# Mutations in an antibody Fv modelled against a bacterial four-helix bundle protein

## Sequences and site

The target was a bacterial four-helix bundle protein, possibly one domain of a larger chain: MARLVVLQIATHTAAAVAAARLVHPVFAKQLVRSSSSVALNIAEGTGRFGRDRLQHYRIAYGSCQEAKTTVEILVLSGHLDRETGRQWWADLHRIGGLLWGLMKSLQ

The starting binder was an antibody Fv with heavy and light variable domains: VH: EVQLVQSGAEVKKPGESLNISCKASGYSFTYYWIAWVRQLPGKGLEWMGIIDPRNSNTRYSPSFQGQVTISADKSISTAYLQWRSLKASDSAVYYCAREGIFYPQLDLWGRGTLVTVSS VL: QSVLTQPPSVSGAPGQRVTISCAGSSSNIGGGNYVYWYQQLPGTAPKLLIYGNSKRASGVPDRFSGSKSGTSASLAITGLQAEDEADYYCQSNENRLSSDAVFGTGTKVTVL

Modelled complex:
Amino acid sequence: MARLVVLQIATHTAAAVAAARLVHPVFAKQLVRSSSSVALNIAEGTGRFGRDRLQHYRIAYGSCQEAKTTVEILVLSGHLDRETGRQWWADLHRIGGLLWGLMKSLQ
Amino acid sequence: EVQLVQSGAEVKKPGESLNISCKASGYSFTYYWIAWVRQLPGKGLEWMGIIDPRNSNTRYSPSFQGQVTISADKSISTAYLQWRSLKASDSAVYYCAREGIFYPQLDLWGRGTLVTVSS
Amino acid sequence: QSVLTQPPSVSGAPGQRVTISCAGSSSNIGGGNYVYWYQQLPGTAPKLLIYGNSKRASGVPDRFSGSKSGTSASLAITGLQAEDEADYYCQSNENRLSSDAVFGTGTKVTVL
């Protein structure tokens, strides 16, 4: 069975965030948490049906928006280089668009 | 009010140096990158490189690496494109454009600086 | 470096539909990068027309539409008008080079 493109991107992004070992007293852990939440809730949604599936995609979407903002904060504060931050932000933005389409199709 | 104002047209001879400028107004200069784009006579657009004005980090297209210097002075919201020694092949219109950090669209353009290099 | 390939010119009569192709590769458009379109009227600077593959910039009429599929993108102009006569450039970004911008070769639209 082919895996969802959105799950592939989310999993890759979460792995990249974890591997980067960012240093910030608050937002480094926040990004690891929010980016992993995106991937894990997408995966949970694929194993559920109907309203439960939609709810997990909604949680993933919210975590995706949180992760994008956390990337912005880390870049603007100098704790994440702009080139890496731009790439992660773009991946999270694409995930959000794909999740929006999935949620719209389930309503 | 939101604009990029470029320095005026230049007529130069081969071997001369040149510094053209791009002054931003009406927005937060350090929240965006500034890109430089060349347009040879009758030709298309070529992305030359980009600068982050906050820290002066630059990146050049491989075709332009070592050919020009991009710099910025954030205290006066101005970016620069500089040649140490002009060639006739540098004759072109040079645009500066604002590039978003996270949204890499070129949503604001200067009017261009015509550079003519002739013997 | 890579370049996005566009037809050198397209033409149409007033009121007709024209399309402009933008052919990229897996390292740019096909790598998940967005496509942007710029209009350059004669003697002027380029102006952003379409961003995010299909979203119109402020003030752009709805007869302009963009799309992306695979490694390629397309700009459509319906209801062609004389004022649409201009050069059009697509743009994307290169994955391998920290999102370096890459422009298309340009297309001249002629209104007959």

All structures and effects reported here were computed, not measured. Numbering runs sequentially along each chain rather than following an antibody scheme. Binder residues are labelled heavy or light, and all others belong to the target.

The site comprised two helical stretches and the loop between them. It offered hydrophobic surface at Val71, Val75, Leu76 and Trp89, alongside charged or polar residues including Asp81, Glu83, Arg82, Arg86 and His93. In the starting model, heavy Asp52 and Glu99 formed salt bridges with Arg82 and Arg86, respectively, while heavy Phe102 and Tyr103 lay against Trp89. A script chose the mutations, and each trial was compared with the best design up to that point, termed the parent sequence.

## Heavy R54F and Y103V

Heavy R54F with Y103V was predicted to be unfavorable. Heavy Arg54 had hydrogen-bonded to the target backbone at Val75 and Leu76, despite lying near the like charge of Arg82, and heavy Tyr103 had rested on Trp89. The variant could not be placed reliably. Phenylalanine cannot donate those bonds and valine offers less surface, so either change could have been responsible.

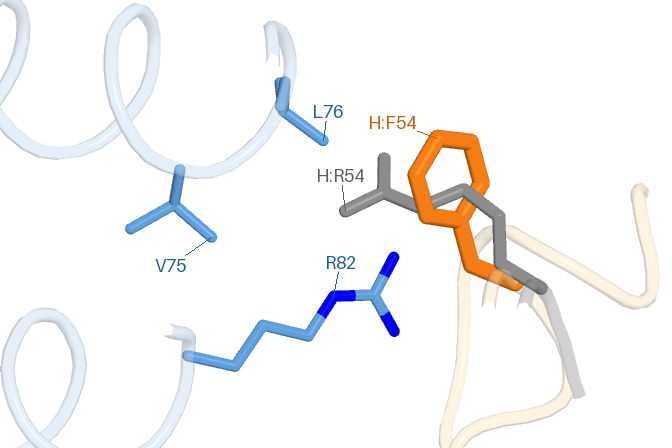
Heavy R54F is overlaid on the parent pose near target Val75, Leu76 and Arg82, with the old side chain gray, the new one orange and the target blue. Here and below, any dashes link polar atoms that lie close in one sampled model; some don't hold up in repeat predictions, and the text doesn't count them.

## Heavy I101T and Y103F

Predicted binding was reduced after heavy I101T and Y103F. In CDR-H3, heavy Ile101 had packed against Arg82 and made a backbone hydrogen bond to Arg86, while heavy Tyr103 met Trp89. These modest changes made one side chain more polar and removed a hydroxyl from the other, yet no dependable pose emerged to show which mattered.

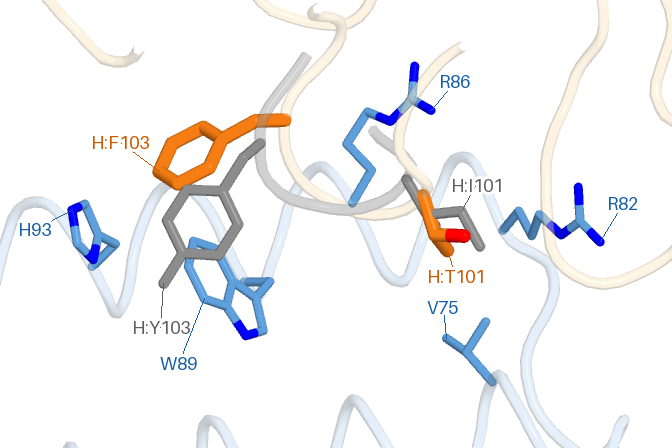
Heavy I101T and Y103F are shown with target Val75, Arg82, Arg86, Trp89 and His93.

## Heavy R59S and G100R

For the heavy R59S and G100R variant, computed affinity declined. Heavy Arg59 had only grazed Glu83, and heavy Gly100 had grazed Arg86. The new pose was uncertain, but replacing glycine with a large cation beside a target arginine may have caused crowding and repulsion.

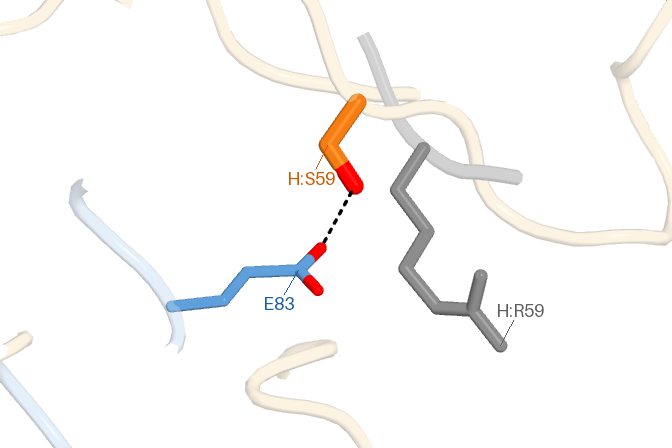
Heavy R59S is shown with target Glu83.

## Heavy N57R and light A57P

Given heavy N57R and light A57P, the model expected improved binding, and this variant became the parent sequence. Neither position, in CDR-H2 and CDR-L2 respectively, touched the target consistently before or after mutation. Elsewhere, heavy Tyr31 gained a backbone hydrogen bond to Arg82 and light Arg96 engaged Gln87, while heavy Trp33 and light Ser99 lost their packing on Arg86 and heavy Arg54 lost its bond to Val75. The benefit appeared indirect and could not be assigned to either mutation.

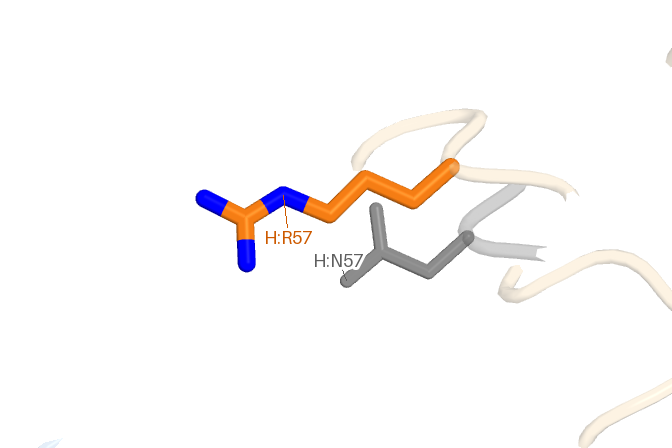
Heavy N57R is shown, with no target residue near enough to be drawn.

## Heavy Y32D and W33Y

Heavy Y32D with W33Y was strongly unfavorable in the prediction. In CDR-H1, heavy Tyr32 had brushed Arg82 and heavy Trp33 had packed against it. The variant had no trustworthy pose. Removing one aromatic ring while shrinking its neighbor may have unsettled the loop, although the two effects were not separated.

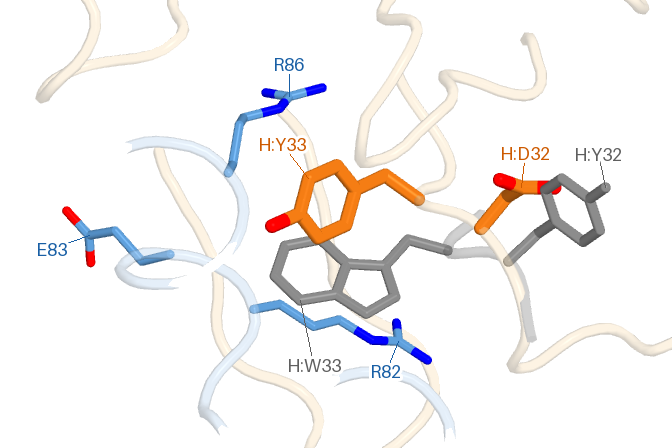
Heavy Y32D and W33Y are shown with target Arg82, Glu83 and Arg86.

## Heavy Y103Q and light A101I

Modelled binding weakened after heavy Y103Q and light A101I. Heavy Gln103 still lay against Trp89, and light position 101 remained without a steady contact. Some packing was gained elsewhere, but heavy Phe102 lost contact with Arg86, and the backbone bonds from heavy Tyr31 and light Arg96 disappeared. A flexible amide may be a poorer partner for tryptophan than an aromatic ring.

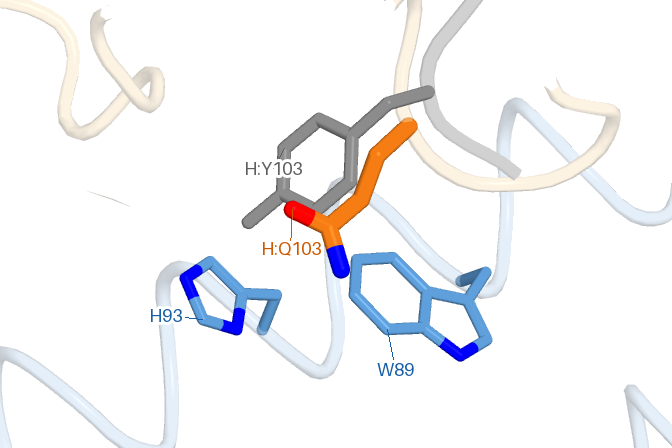
Heavy Y103Q is shown with target Trp89 and His93.

## Heavy Y31N and light Y34V

For the heavy Y31N and light Y34V variant, predicted affinity fell sharply. Heavy Tyr31 had packed on Leu76 and made a backbone bond to Arg82, whereas light Tyr34, in CDR-L1, had only skimmed Ala90 and His93. Aromatic surface was thus removed at both ends of the site, and without a reliable pose the two losses could not be weighed.

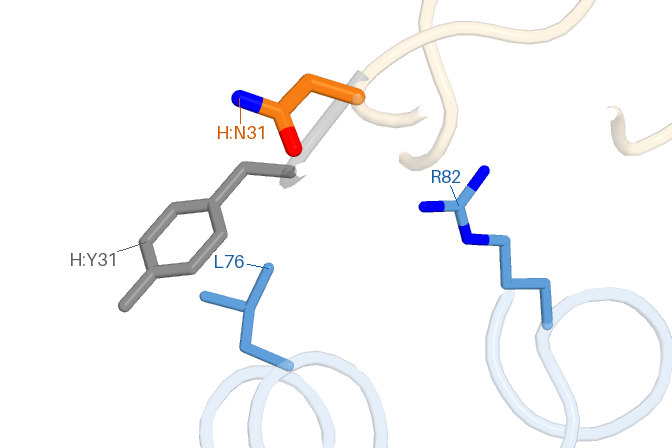
Heavy Y31N is shown with target Leu76 and Arg82.

## Heavy W33F and Y103L

With heavy W33F and Y103L, binding was expected to diminish. Heavy Phe33 reached both Arg82 and Arg86, where tryptophan had packed only on the former, and heavy Leu103 stayed against Trp89. Heavy Thr30 and Asp52 gained interactions with Arg82, but heavy Tyr31 lost its contacts and heavy Phe102 left Arg86. These exchanges did not clearly explain the decline, though the missing ring at heavy position 103 was a candidate.

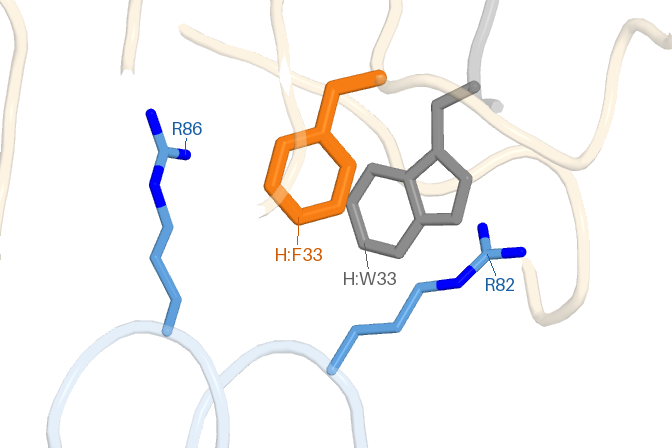
Heavy W33F is shown with target Arg82 and Arg86.

## Heavy I101W and light S98Y

Heavy I101W with light S98Y was computed to be highly unfavorable. Heavy Ile101 had made a backbone bond to Arg86, and light Ser98, in CDR-L3, had been in marginal contact with Glu83. Both replacements were much larger, so crowding was plausible, but the pose was too uncertain to confirm it.

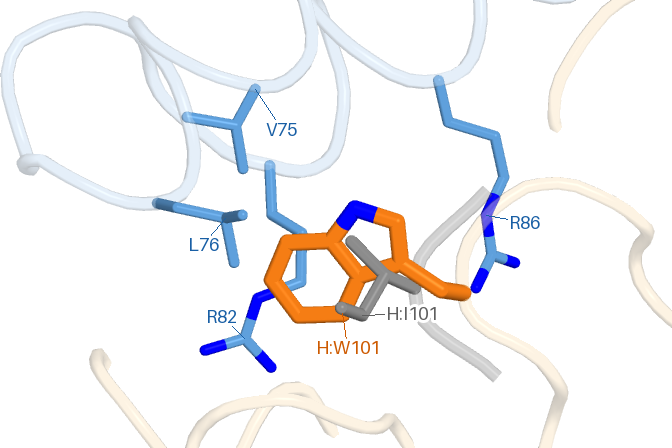
Heavy I101W is shown with target Val75, Leu76, Arg82 and Arg86.

## Heavy G100Q and light K55L

Predicted binding dropped after heavy G100Q and light K55L. Heavy Gly100 had made a backbone bond to Arg86, which glutamine only grazed, and light position 55 lost its faint contact with His93. The pose shifted, gaining contacts at the target arginines but losing those of heavy Tyr31 and the bond from heavy Arg54 to Leu76. Together with heavy G100R, this suggested little room for a long side chain at that position.

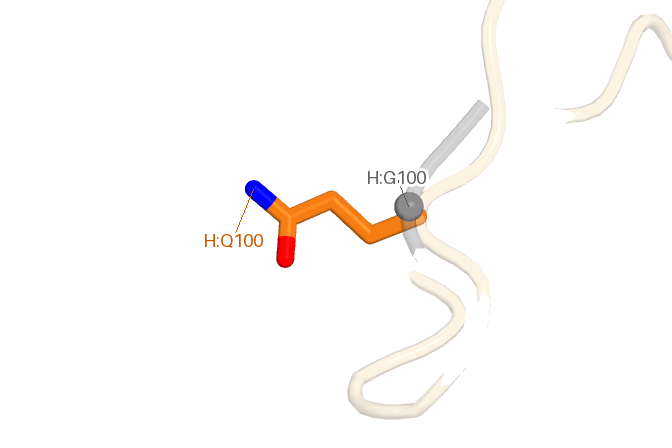
Heavy G100Q is shown, with no target residue within drawing range.

## Heavy W33Y and I101T

For the heavy W33Y and I101T variant, modelled affinity improved, and both mutations entered the parent sequence. Heavy Tyr33 packed on Arg86 as well as Arg82. Heavy Thr101 kept the backbone bond to Arg86 and added packing and a hydrogen bond at Arg82, consistent with a small hydroxyl-bearing side chain suiting the guanidinium group. Heavy Thr30 and Asp52 also engaged Arg82, while light-chain contacts with Gln87 and Glu83 lapsed.

Each mutation had previously appeared in a poorer variant. Those results may therefore have reflected their partners, heavy Y32D and Y103F, or a dependence on the surrounding sequence.

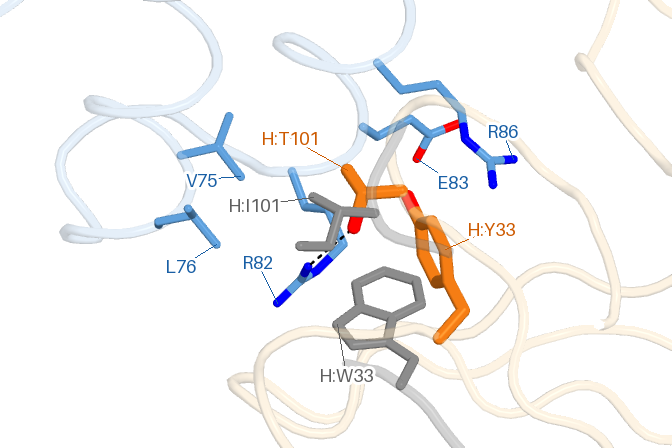
Heavy W33Y and I101T are shown with target Val75, Leu76, Arg82, Glu83 and Arg86.

## Heavy T30A and light Y34V

Given heavy T30A and light Y34V, the model expected greatly diminished binding. Heavy Thr30 had made a backbone bond to Arg82, and light Tyr34 by now both packed on and hydrogen-bonded to His93. No credible pose was obtained. Alanine can in principle preserve a backbone bond, whereas valine supplies neither ring nor hydroxyl, making the light-chain mutation the likelier cause.

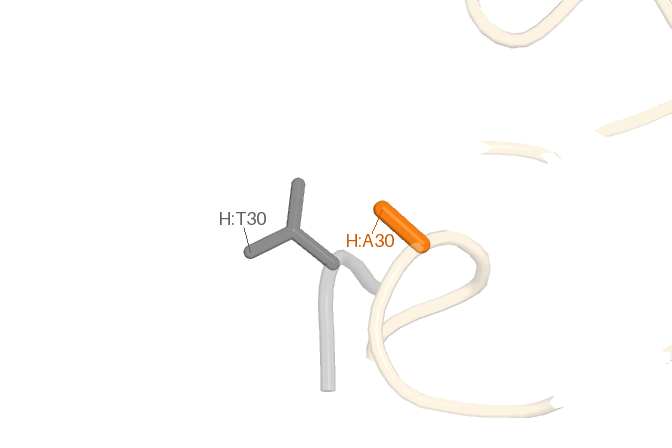
Heavy T30A is shown, with no target residue close enough to appear.

## Heavy Y103I and light Y34F

Heavy Y103I with light Y34F was predicted to be markedly unfavorable. Heavy Ile103 remained on Trp89, and light Phe34 packed on Trp89 and His93 but could not hydrogen-bond to the histidine. Heavy Tyr31 also lost its contacts, and heavy Thr101 its bond to Arg82. Hydrophobic packing alone apparently did not replace what the two tyrosines had provided.

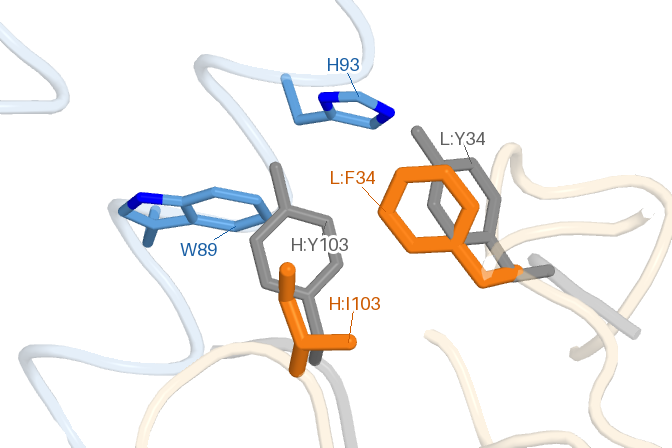
Heavy Y103I and light Y34F are shown with target Trp89 and His93.

## Heavy T30Y and T101N

Computed binding was much reduced after heavy T30Y and T101N. Heavy Tyr30 made no steady contact, forfeiting the backbone bond to Arg82. Heavy Asn101 retained the backbone bond to Arg86 but neither packed on nor bonded to Arg82. The salt bridge from heavy Asp52 and the packing of heavy Tyr33 on Arg86 also vanished. The decline probably reflected this broad release of Arg82, and polarity alone seemed insufficient at heavy position 101.

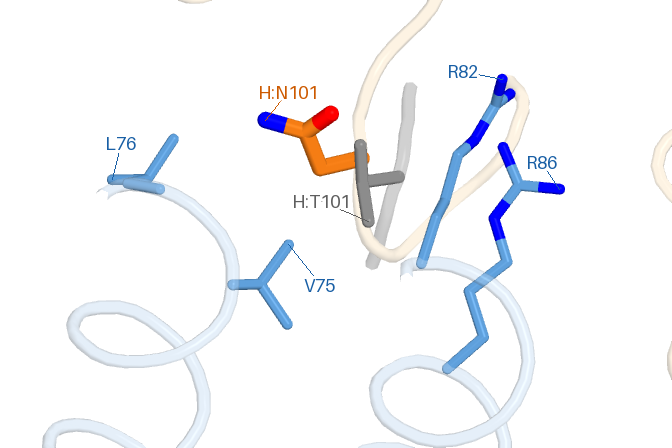
Heavy T101N is shown with target Val75, Leu76, Arg82 and Arg86.

## Heavy Y31H and light Y34K

For the heavy Y31H and light Y34K variant, predicted affinity declined steeply. The tyrosines had contacted Leu76 and Arg82 on the heavy side and His93 on the light side, and the variant could not be positioned with confidence. Lysine removed a ring and brought positive charge toward a helix bearing Arg94. This was another large decline involving light Tyr34, though again with a second mutation present.

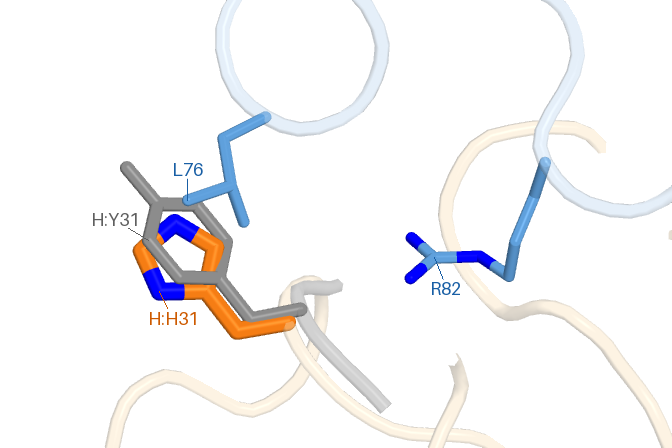
Heavy Y31H is overlaid on the parent pose near target Leu76 and Arg82.

## Heavy Y31D and light D100N

With heavy Y31D and light D100N, binding was expected to improve, and both were carried forward. Heavy Asp31 gave up the packing on Leu76 but kept the backbone bond to Arg82, while light position 100 had no steady contact in either form. Heavy Asn55 gained a hydrogen bond to Asp81, although like charges drew closer between heavy Asp52 and Asp81 and between heavy Arg59 and Arg86.

An acidic residue near Arg82 may have helped, but it formed no salt bridge and its effect was not isolated. The ring at heavy position 31 was dispensable here, which pointed further toward light Tyr34 in the earlier paired losses.

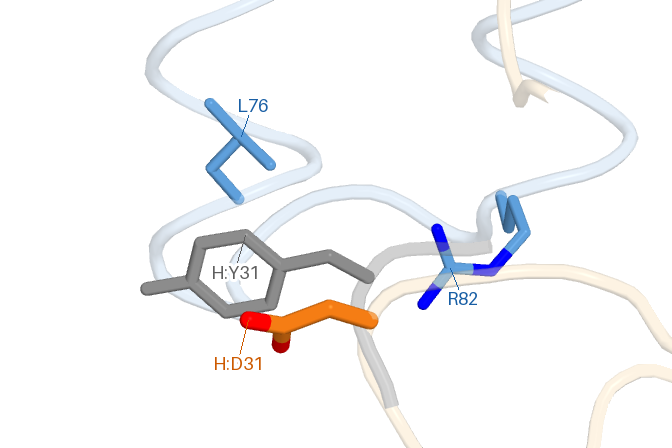
Heavy Y31D is shown with target Leu76 and Arg82.

## Heavy F102L and light R96P

Heavy F102L with light R96P was strongly unfavorable in the model. Heavy Phe102 had packed against Val71, Glu72, Val75, Arg86 and Trp89, bridging both helices, whereas light Arg96 merely lay near the like charge of Arg94. The variant lacked a dependable pose. Leucine may have been too small for that surface, and proline may have distorted CDR-L3.

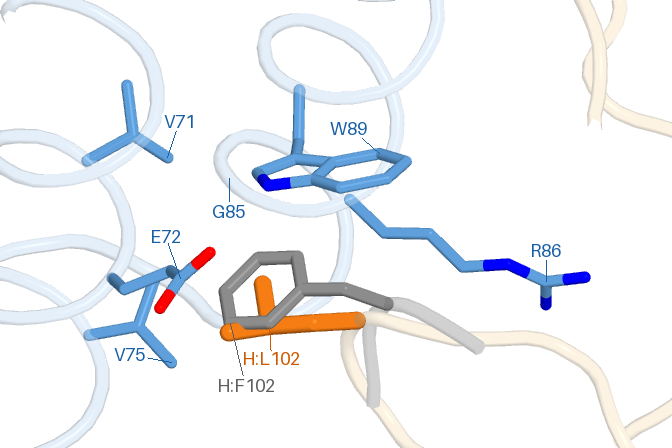
Heavy F102L is shown with target Val71, Glu72, Val75, Gly85, Arg86 and Trp89.

## Heavy T101I and F102I

Predicted binding fell substantially after heavy T101I and F102I. The first removed the hydroxyl from a residue bonded to Arg82, and the second removed the ring spanning the helices. No reliable pose remained. Because earlier parents had accommodated heavy Ile101, loss of the phenylalanine was the more probable cause.

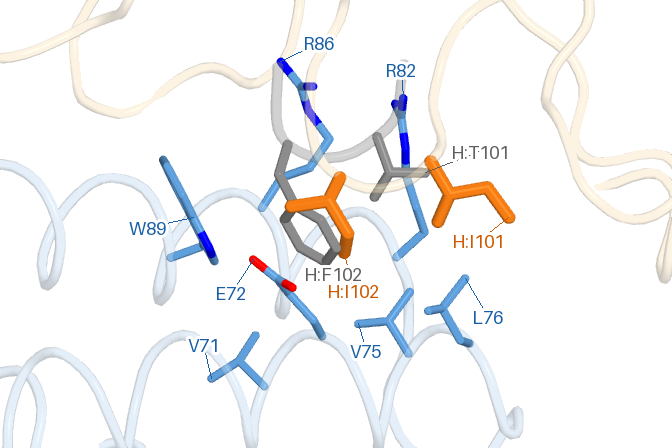
Heavy T101I and F102I are shown with target Val71, Glu72, Val75, Leu76, Arg82, Arg86 and Trp89.

## The final design

The best design combined heavy Y31D, W33Y, N57R and I101T with light A57P and D100N: VH: EVQLVQSGAEVKKPGESLNISCKASGYSFTDYYIAWVRQLPGKGLEWMGIIDPRNSRTRYSPSFQGQVTISADKSISTAYLQWRSLKASDSAVYYCAREGTFYPQLDLWGRGTLVTVSS VL: QSVLTQPPSVSGAPGQRVTISCAGSSSNIGGGNYVYWYQQLPGTAPKLLIYGNSKRPSGVPDRFSGSKSGTSASLAITGLQAEDEADYYCQSNENRLSSNAVFGTGTKVTVL

It was predicted to bind far better than the starting Fv, with moderate confidence in the modelled interface. In this model, heavy Arg57, initially without a steady contact, formed a salt bridge with Asp81. Heavy Arg59 formed another with Glu83, to which heavy Tyr33 also hydrogen-bonded.

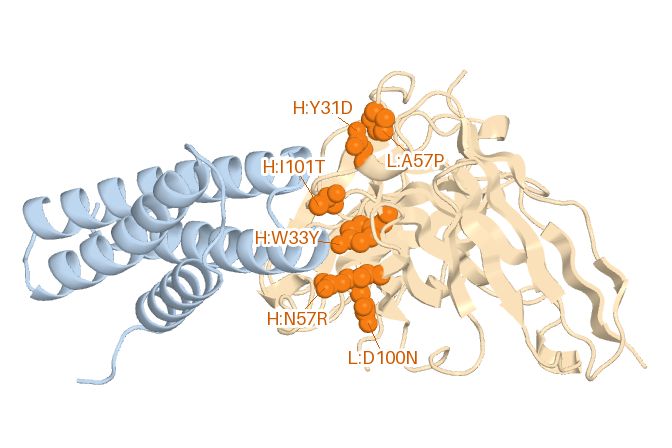
The final complex is shown with the target pale blue, the binder pale orange and the side chains that differ from the start as orange spheres.

## What the target favors

The predictions favored a binder that surrounds the target's Arg82 and Arg86. Heavy Asp52 and Glu99 supplied countercharges, heavy Tyr33 packed against both arginines, and heavy Thr101 offered a compact hydrogen-bonding side chain. Heavy Thr30, Asp31 and Gly100 added backbone bonds. Nearby, the acidic Asp81 and Glu83 were met by heavy Asn55, Arg57 and Arg59, while heavy Arg54 bonded to the target backbone at Val75.

The remaining surface favored aromatic residues: heavy Phe102 across Val71, Val75 and Trp89, heavy Tyr103 on Trp89, and light Tyr34 at His93. Every variant that replaced one of these fared worse, even when tyrosine became phenylalanine. Because mutations were always paired, these preferences remain inferences. On that basis, the predictions argue against replacing these three aromatics, adding bulk at heavy positions 100 and 101, or disturbing the hydrogen bonds and salt bridge around the target's Arg82.